The target was the middle component of a three-component ABC system from Alicyclobacillus, possibly a single domain of it. Its site combined helical residues, many of them aromatic or aliphatic, with short stretches of strand and loop, including the C-terminal tail.

Target sequence: MGIENLAELSFNPFHMARIIMYFLSAAGGAASFPRVYLVLPMVLYDPSRSVLMRANARSSLYSLFLDDQSKREHLAGLQRRYMEYKPLTNESLVVGASREWLKVDSTIAVSQLVRYQDITEPNLRGLYKAAHYLGVILHKEPHDARVFMSLGVYPV

Starting binder, an 89-residue miniprotein: MKEKVDDPLDEKSKKLVEEELKKKGENVEVLSASPFIAKNGKIGVLALVRYEDGSLDIKNLEIPVEKYEYEDLPEEIKEILDEEKKEKQ

Co-folded model of the target and the binder:
Amino acid sequence: MGIENLAELSFNPFHMARIIMYFLSAAGGAASFPRVYLVLPMVLYDPSRSVLMRANARSSLYSLFLDDQSKREHLAGLQRRYMEYKPLTNESLVVGASREWLKVDSTIAVSQLVRYQDITEPNLRGLYKAAHYLGVILHKEPHDARVFMSLGVYPV
Amino acid sequence: MKEKVDDPLDEKSKKLVEEELKKKGENVEVLSASPFIAKNGKIGVLALVRYEDGSLDIKNLEIPVEKYEYEDLPEEIKEILDEEKKEKQ
Repeated sequence: MGIENLAELSFNPFHMARIIMYFLSAAGGAASFPRVYLVLPMVLYDPSRSVLMRANARSSLYSLFLDDQSKREHLAGLQRRYMEYKPLTNESLVVGASREWLKVDSTIAVSQLVRYQDITEPNLRGLYKAAHYLGVILHKEPHDARVFMSLGVYPV
Repeated sequence: MKEKVDDPLDEKSKKLVEEELKKKGENVEVLSASPFIAKNGKIGVLALVRYEDGSLDIKNLEIPVEKYEYEDLPEEIKEILDEEKKEKQ
């Protein structure tokens, strides 16, 4: 009971919208809407977040997650988390748009670029760094459907 | 700024989704839609929708493949459709 309520307080949609801003900033300022729904399930899951925190500008979706079996384990349960995080992503886009942090239209764009390097608190900086590198690696991929197929996520 | 050229496939998908949602009586604005997957003679189309109260959702609708021109489909979708034909033989 109390543990579940504490977790809900940790996932407020304003903070989630900030995470999406770091993703978009590194993805050229905007992304197609399906990619945005991958952000929270990947960044808020410790194994995939840890991989993303250690990434660099040369990293790719393939090199971080897909080029051997042990790396693929960091994506375990992603389909379920994609579905479970949909309402929170929906809420985060609404509040981000109302705060004029995001523009939600045919694409989803950040109104002002943000940089994880400007964050001094190390846990928060690491979280935003993970979102940033997810943006970097997905931006290298031209096709949404290929991204989802590579990650084993069937969008529902 | 790199502008994405208007994609006739995405515009067609948006119109097809709008028609389908009107049939179901849903009063929603379709912000974007694109074909994403193929299975069993249907194209799975993802759509971002906005409700009257300002809330958002992402929807997956199934559109009959015959509503599309095969040549216009993304290569990933064409590959799935081609593989389904081979498995039926």

All structures and changes in binding described here came from computation, and none was measured.

The binder began with three strands laid across the site. Its F36, L46, L48 and I58 covered a patch including target F33, P34, Y37, F148 and P155, while its S32, R50, L56, D57 and N60 made hydrogen bonds. Each mutant was compared with the best design so far, called the template.

## Mutant 1: I58K

I58K was predicted to be neutral. On the third strand, lysine kept isoleucine's packing against target F33, Y37 and K86, and added hydrogen bonds to Y82, K86 and the V156 backbone. Binder D57 gained a salt bridge to target K86, but binder N60 lost its bond to the P155 backbone. The position evidently accepted a long side chain with a polar tip, though without net gain.

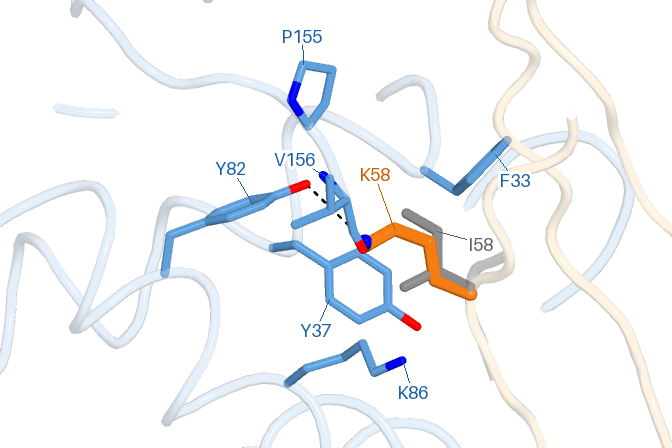
I58K near target F33, Y37, Y82 and K86, with the old side chain gray, the new one orange and target residues blue. In every panel, a dashed line is a polar contact in that particular model; the description keeps to bonds found in a majority of the models.

## Mutant 2: F36L and L46F

Exchanging these residues, F36L with L46F, left predicted affinity about unchanged. On the first strand, L36 still lay against target P34, D144, F148 and P155 but no longer reached A145. On the second, F46 retained F33, P34 and P155 and added Y82. Both positions stayed hydrophobic, which may explain the tolerance.

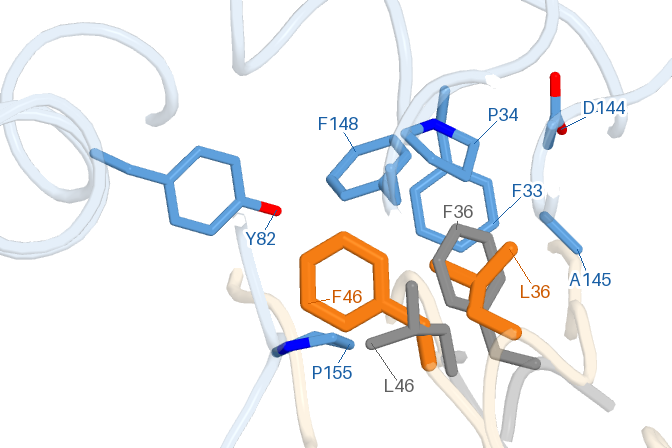
F36L and L46F among target F33, P34, Y82, F148 and P155.

## Mutant 3: F36M and I58Q

F36M with I58Q was computed to be favorable. Methionine kept phenylalanine's contacts except target A145, and glutamine preserved isoleucine's packing while hydrogen bonding to Y82. Binder S34 also gained a hydrogen bond to target D144, and binder L48 reached Y37.

Flexible methionine and an uncharged polar tip may have let the sheet settle better. Neither substitution could be credited alone, and K58 had bonded to Y82 without benefit. This mutant became the template.

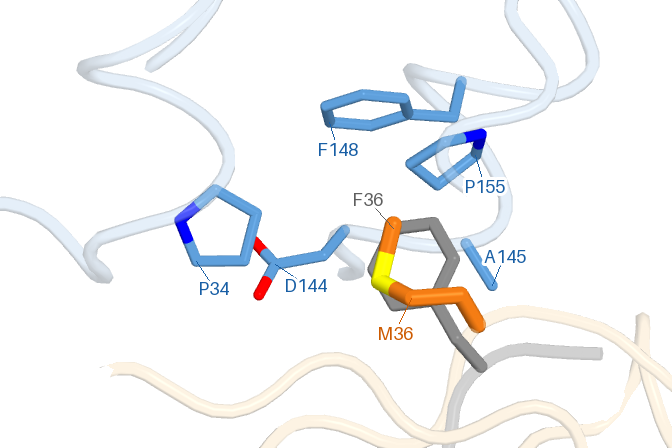
F36M beside target P34, D144, A145, F148 and P155.

## Mutant 4: L31Q and D57Y

Predicted affinity fell with L31Q and D57Y. Binder position 31 only grazed the target's V104 to S106 stretch, before and after. Tyrosine gave up aspartate's hydrogen bond to target N90, and binder L56 lost its backbone bond to the same residue. Binder S32 also lost its bond to S106, and L48 its contact with Y37. Weaker anchoring at N90 was a plausible cause, despite gains elsewhere.

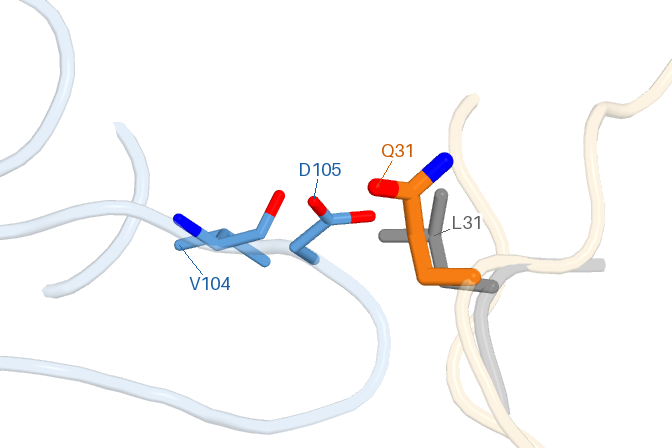
L31Q next to target V104 and D105.

## Mutant 5: A33M and L46R

A33M with L46R was predicted to be strongly deleterious, and the binder adopted a different pose. Binder A33 had only brushed target F33, and methionine found no stable partner. R46 left leucine's place against target F33, P34 and P155 and lay against P87. A charge probably suited that nonpolar patch poorly, although A33M may have contributed.

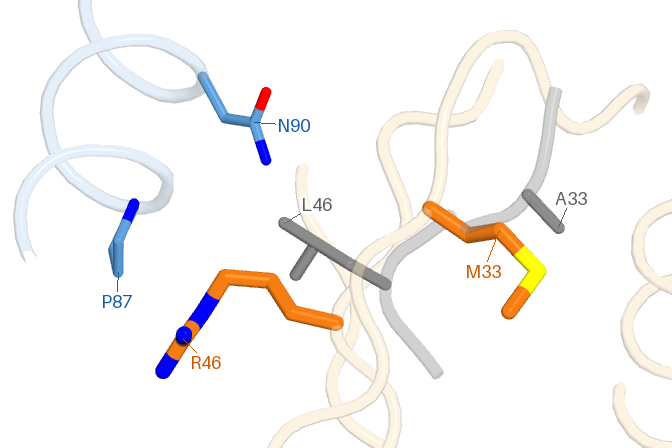
L46R and A33M with target P87 and N90, the old binder superimposed on the new pose.

## Mutant 6: S32A

S32A made no appreciable difference to predicted affinity. Alanine still packed against target F33 and S106 but could not make serine's hydrogen bond to the S106 backbone, while binder E76 picked up H143. That first-strand bond therefore appeared dispensable.

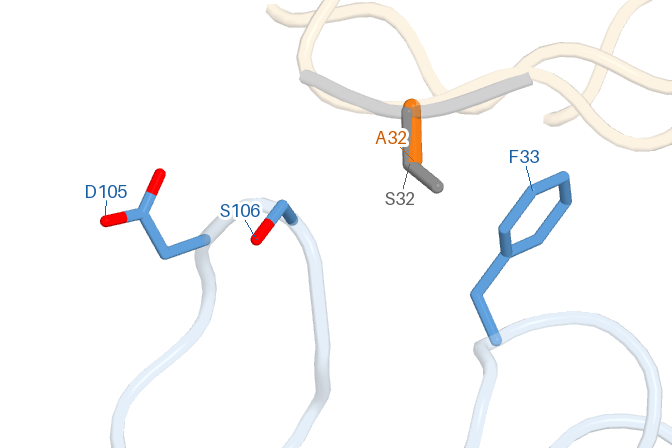
S32A beside target F33, D105 and S106.

## Mutant 7: S32Q and E76A

The pair S32Q and E76A was predicted to be neutral. Glutamine traded serine's bond to target S106 for bonds to the backbone of F33, D105 and T107. On the binder's second helix, A76 kept packing against target R146 and M149 but lost the salt bridge to R146, which binder E79 took over. That replacement may have cushioned the loss.

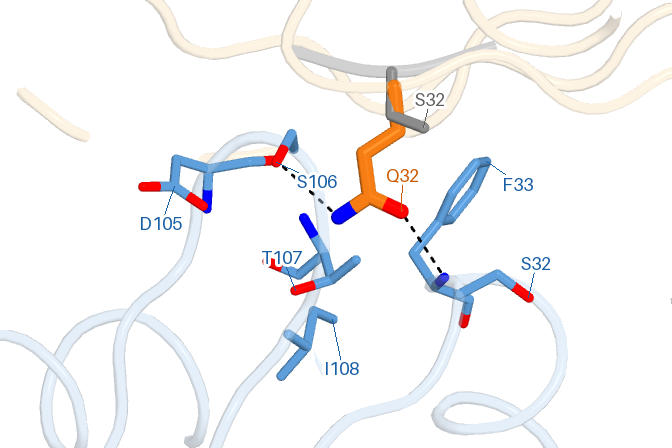
S32Q near target F33, D105, S106 and T107.

## Mutant 8: M36F and D57N

Predicted affinity fell sharply with M36F and D57N, and the pose changed. F36 had no lasting contact where methionine had covered target P34, D144, F148 and P155. N57 lost the bond to N90 and merely skimmed V94. Since phenylalanine had fitted in the starting design, suspicion fell on D57N or on the combination with binder Q58, but the contacts did not settle it.

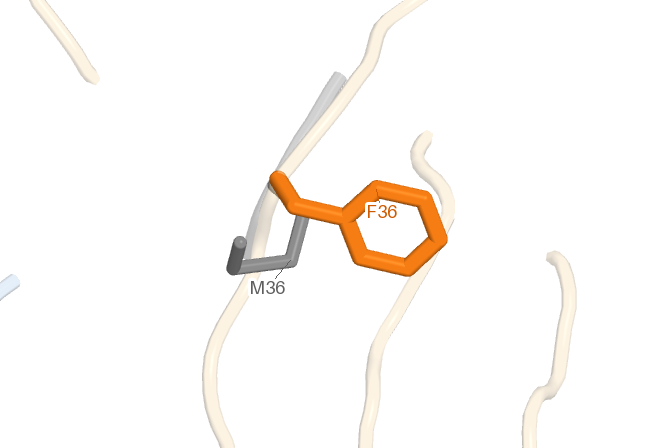
M36F with the old binder superimposed on the new pose and no target residue close enough to draw.

## Mutant 9: L46I and D57L

L46I with D57L was computed to be unfavorable. Isoleucine kept leucine's contacts with target F33, P34 and P155. L57 could not hydrogen bond through its side chain, and binder L56 again lost its backbone bond to target N90. The binder's S34 bond to D144 and L48 contact with Y37 also disappeared. The resemblance to mutant 4 pointed toward position 57, without clearing L46I.

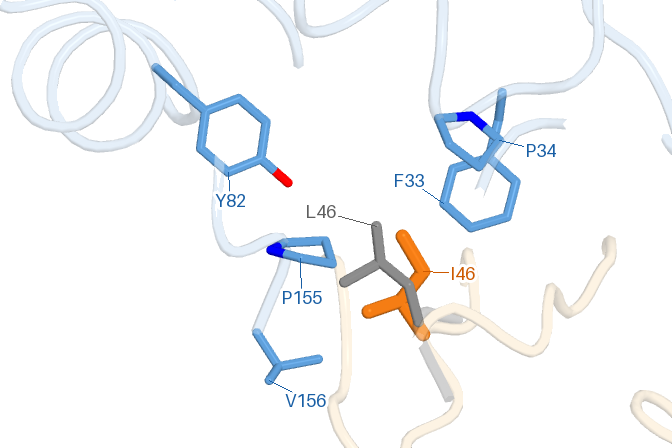
L46I against target F33, P34 and P155.

## Mutant 10: P35L and L48Q

Together, P35L and L48Q were predicted to be strongly deleterious. Binder position 35 stayed marginal to target A145. Q48 still lay against F33 and Y37 and even hydrogen bonded to Y37, but binder S32 lost its hold on F33 and S106, and S34 its bond to D144. Burying an amide against aromatic rings may have been costly, or removing proline may have reshaped the first strand.

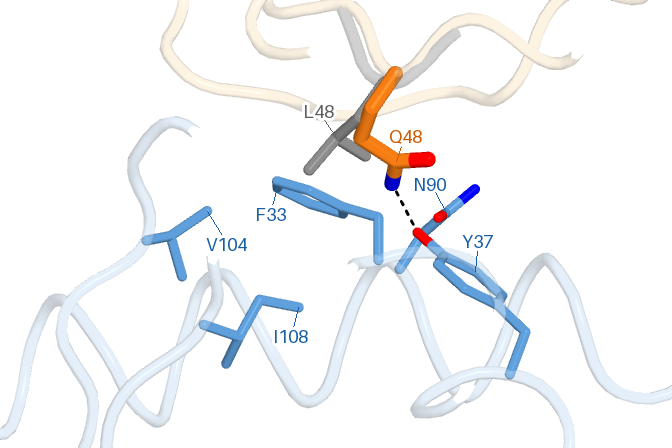
L48Q beside target F33 and Y37.

## Mutant 11: L31D and S34A

With L31D and S34A, predicted affinity fell. Binder position 31 remained peripheral, while A34 lacked the hydroxyl that had bonded to target D144. Losing that bond was the simplest explanation, although the new aspartate near target D105 could also have caused repulsion.

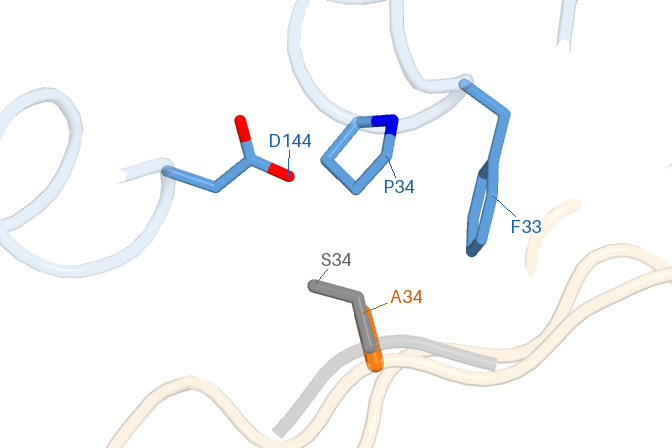
S34A near target F33, P34 and D144.

## Mutant 12: G44I

G44I was predicted to be beneficial. Glycine on the second strand had made no consistent contact, and isoleucine only lightly touched target Y154 and P155. More changed nearby: binder S34 now packed against F33, I37 against P155 and L46 against F148, although Q58 stopped packing against K86.

Beta-branched residues favor strands, so isoleucine may have steadied the sheet and positioned its neighbors. This mutant became the template.

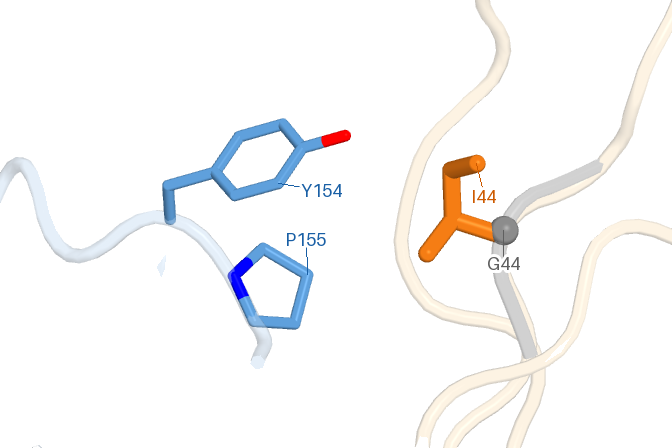
G44I beside target Y154 and P155.

## Mutant 13: K4H and A47G

K4H with A47G was computed to be neutral. In a binder loop, histidine lost lysine's glancing contact with target T107, while position 47 stayed at the fringe of F33. Binder L46 lost F148, apparently at little cost.

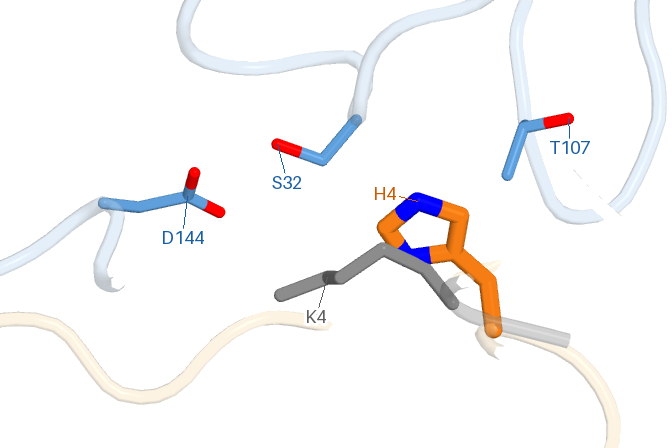
K4H with target S32, T107 and D144.

## Mutant 14: L46E and Q58F

L46E with Q58F was computed to be unfavorable. E46 hydrogen bonded to target Y82 but lost leucine's packing against P34, F148 and V156. F58 packed against Y82 and K86 but gave up glutamine's bonds to Y82 and the V156 backbone. As with arginine, a charge at 46 probably suited the nonpolar surroundings poorly, though Q58F may have shared the cost.

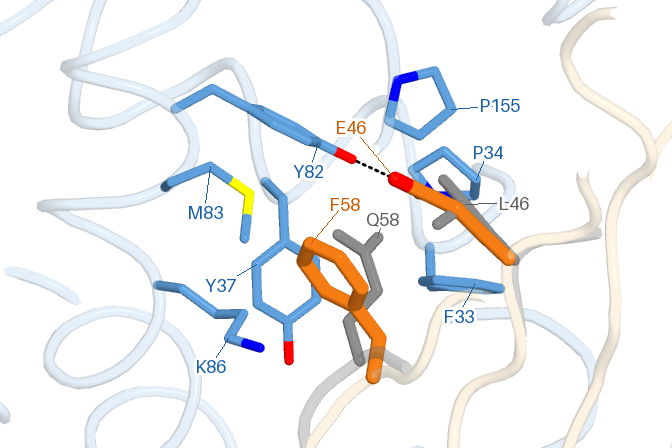
Q58F and L46E among target F33, P34, Y37, Y82, K86 and P155.

## Mutant 15: S34W and A47V

Predicted affinity fell steeply for S34W with A47V. Tryptophan packed against target S32, F33 and P34 but lost serine's bond to D144, while V47 remained marginal to F33. Binder L46 lost V156, and E76 stopped packing against R146 and M149. The bulky ring may have pried the surfaces apart, although valine's role was not isolated.

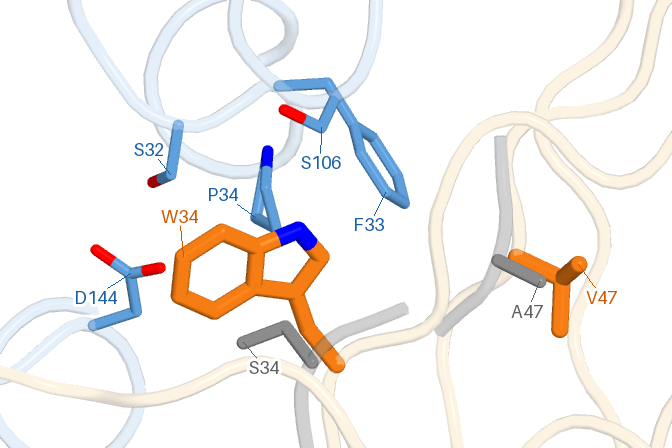
S34W and A47V near target S32, F33, P34 and D144.

## What the predictions favored

The best design was mutant 12, carrying F36M, G44I and I58Q. Its predicted affinity was far above the starting binder's, and its interface was modelled with confidence.

Final sequence: MKEKVDDPLDEKSKKLVEEELKKKGENVEVLSASPMIAKNGKIIVLALVRYEDGSLDQKNLEIPVEKYEYEDLPEEIKEILDEEKKEKQ

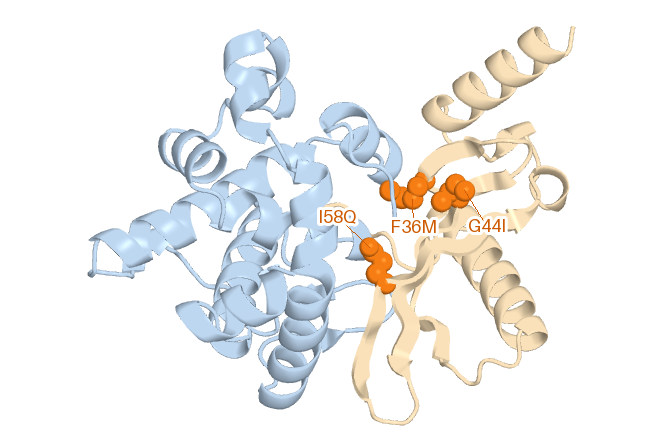
The final complex, with the target pale blue, the binder pale orange and side chains changed from the start as orange spheres.

The predictions favored a hydrophobic sheet face over target F33, P34, Y37, F148 and P155, with methionine at binder position 36, leucine at 46 and 48, and isoleucine at 44 beside the target's tail. Around it they favored serine at binder position 34 for target D144, aspartate at 57 for N90, and glutamine at 58, packing against F33 and Y37 while reaching Y82. Binder positions 4, 32 and 76 appeared tolerant.

The changes to avoid were charge at binder position 46, an amide at 48, loss of the small hydroxyl side chain at 34, and replacement of D57. Each came paired with another substitution, so these warnings were less certain than the isolated predicted benefit of G44I.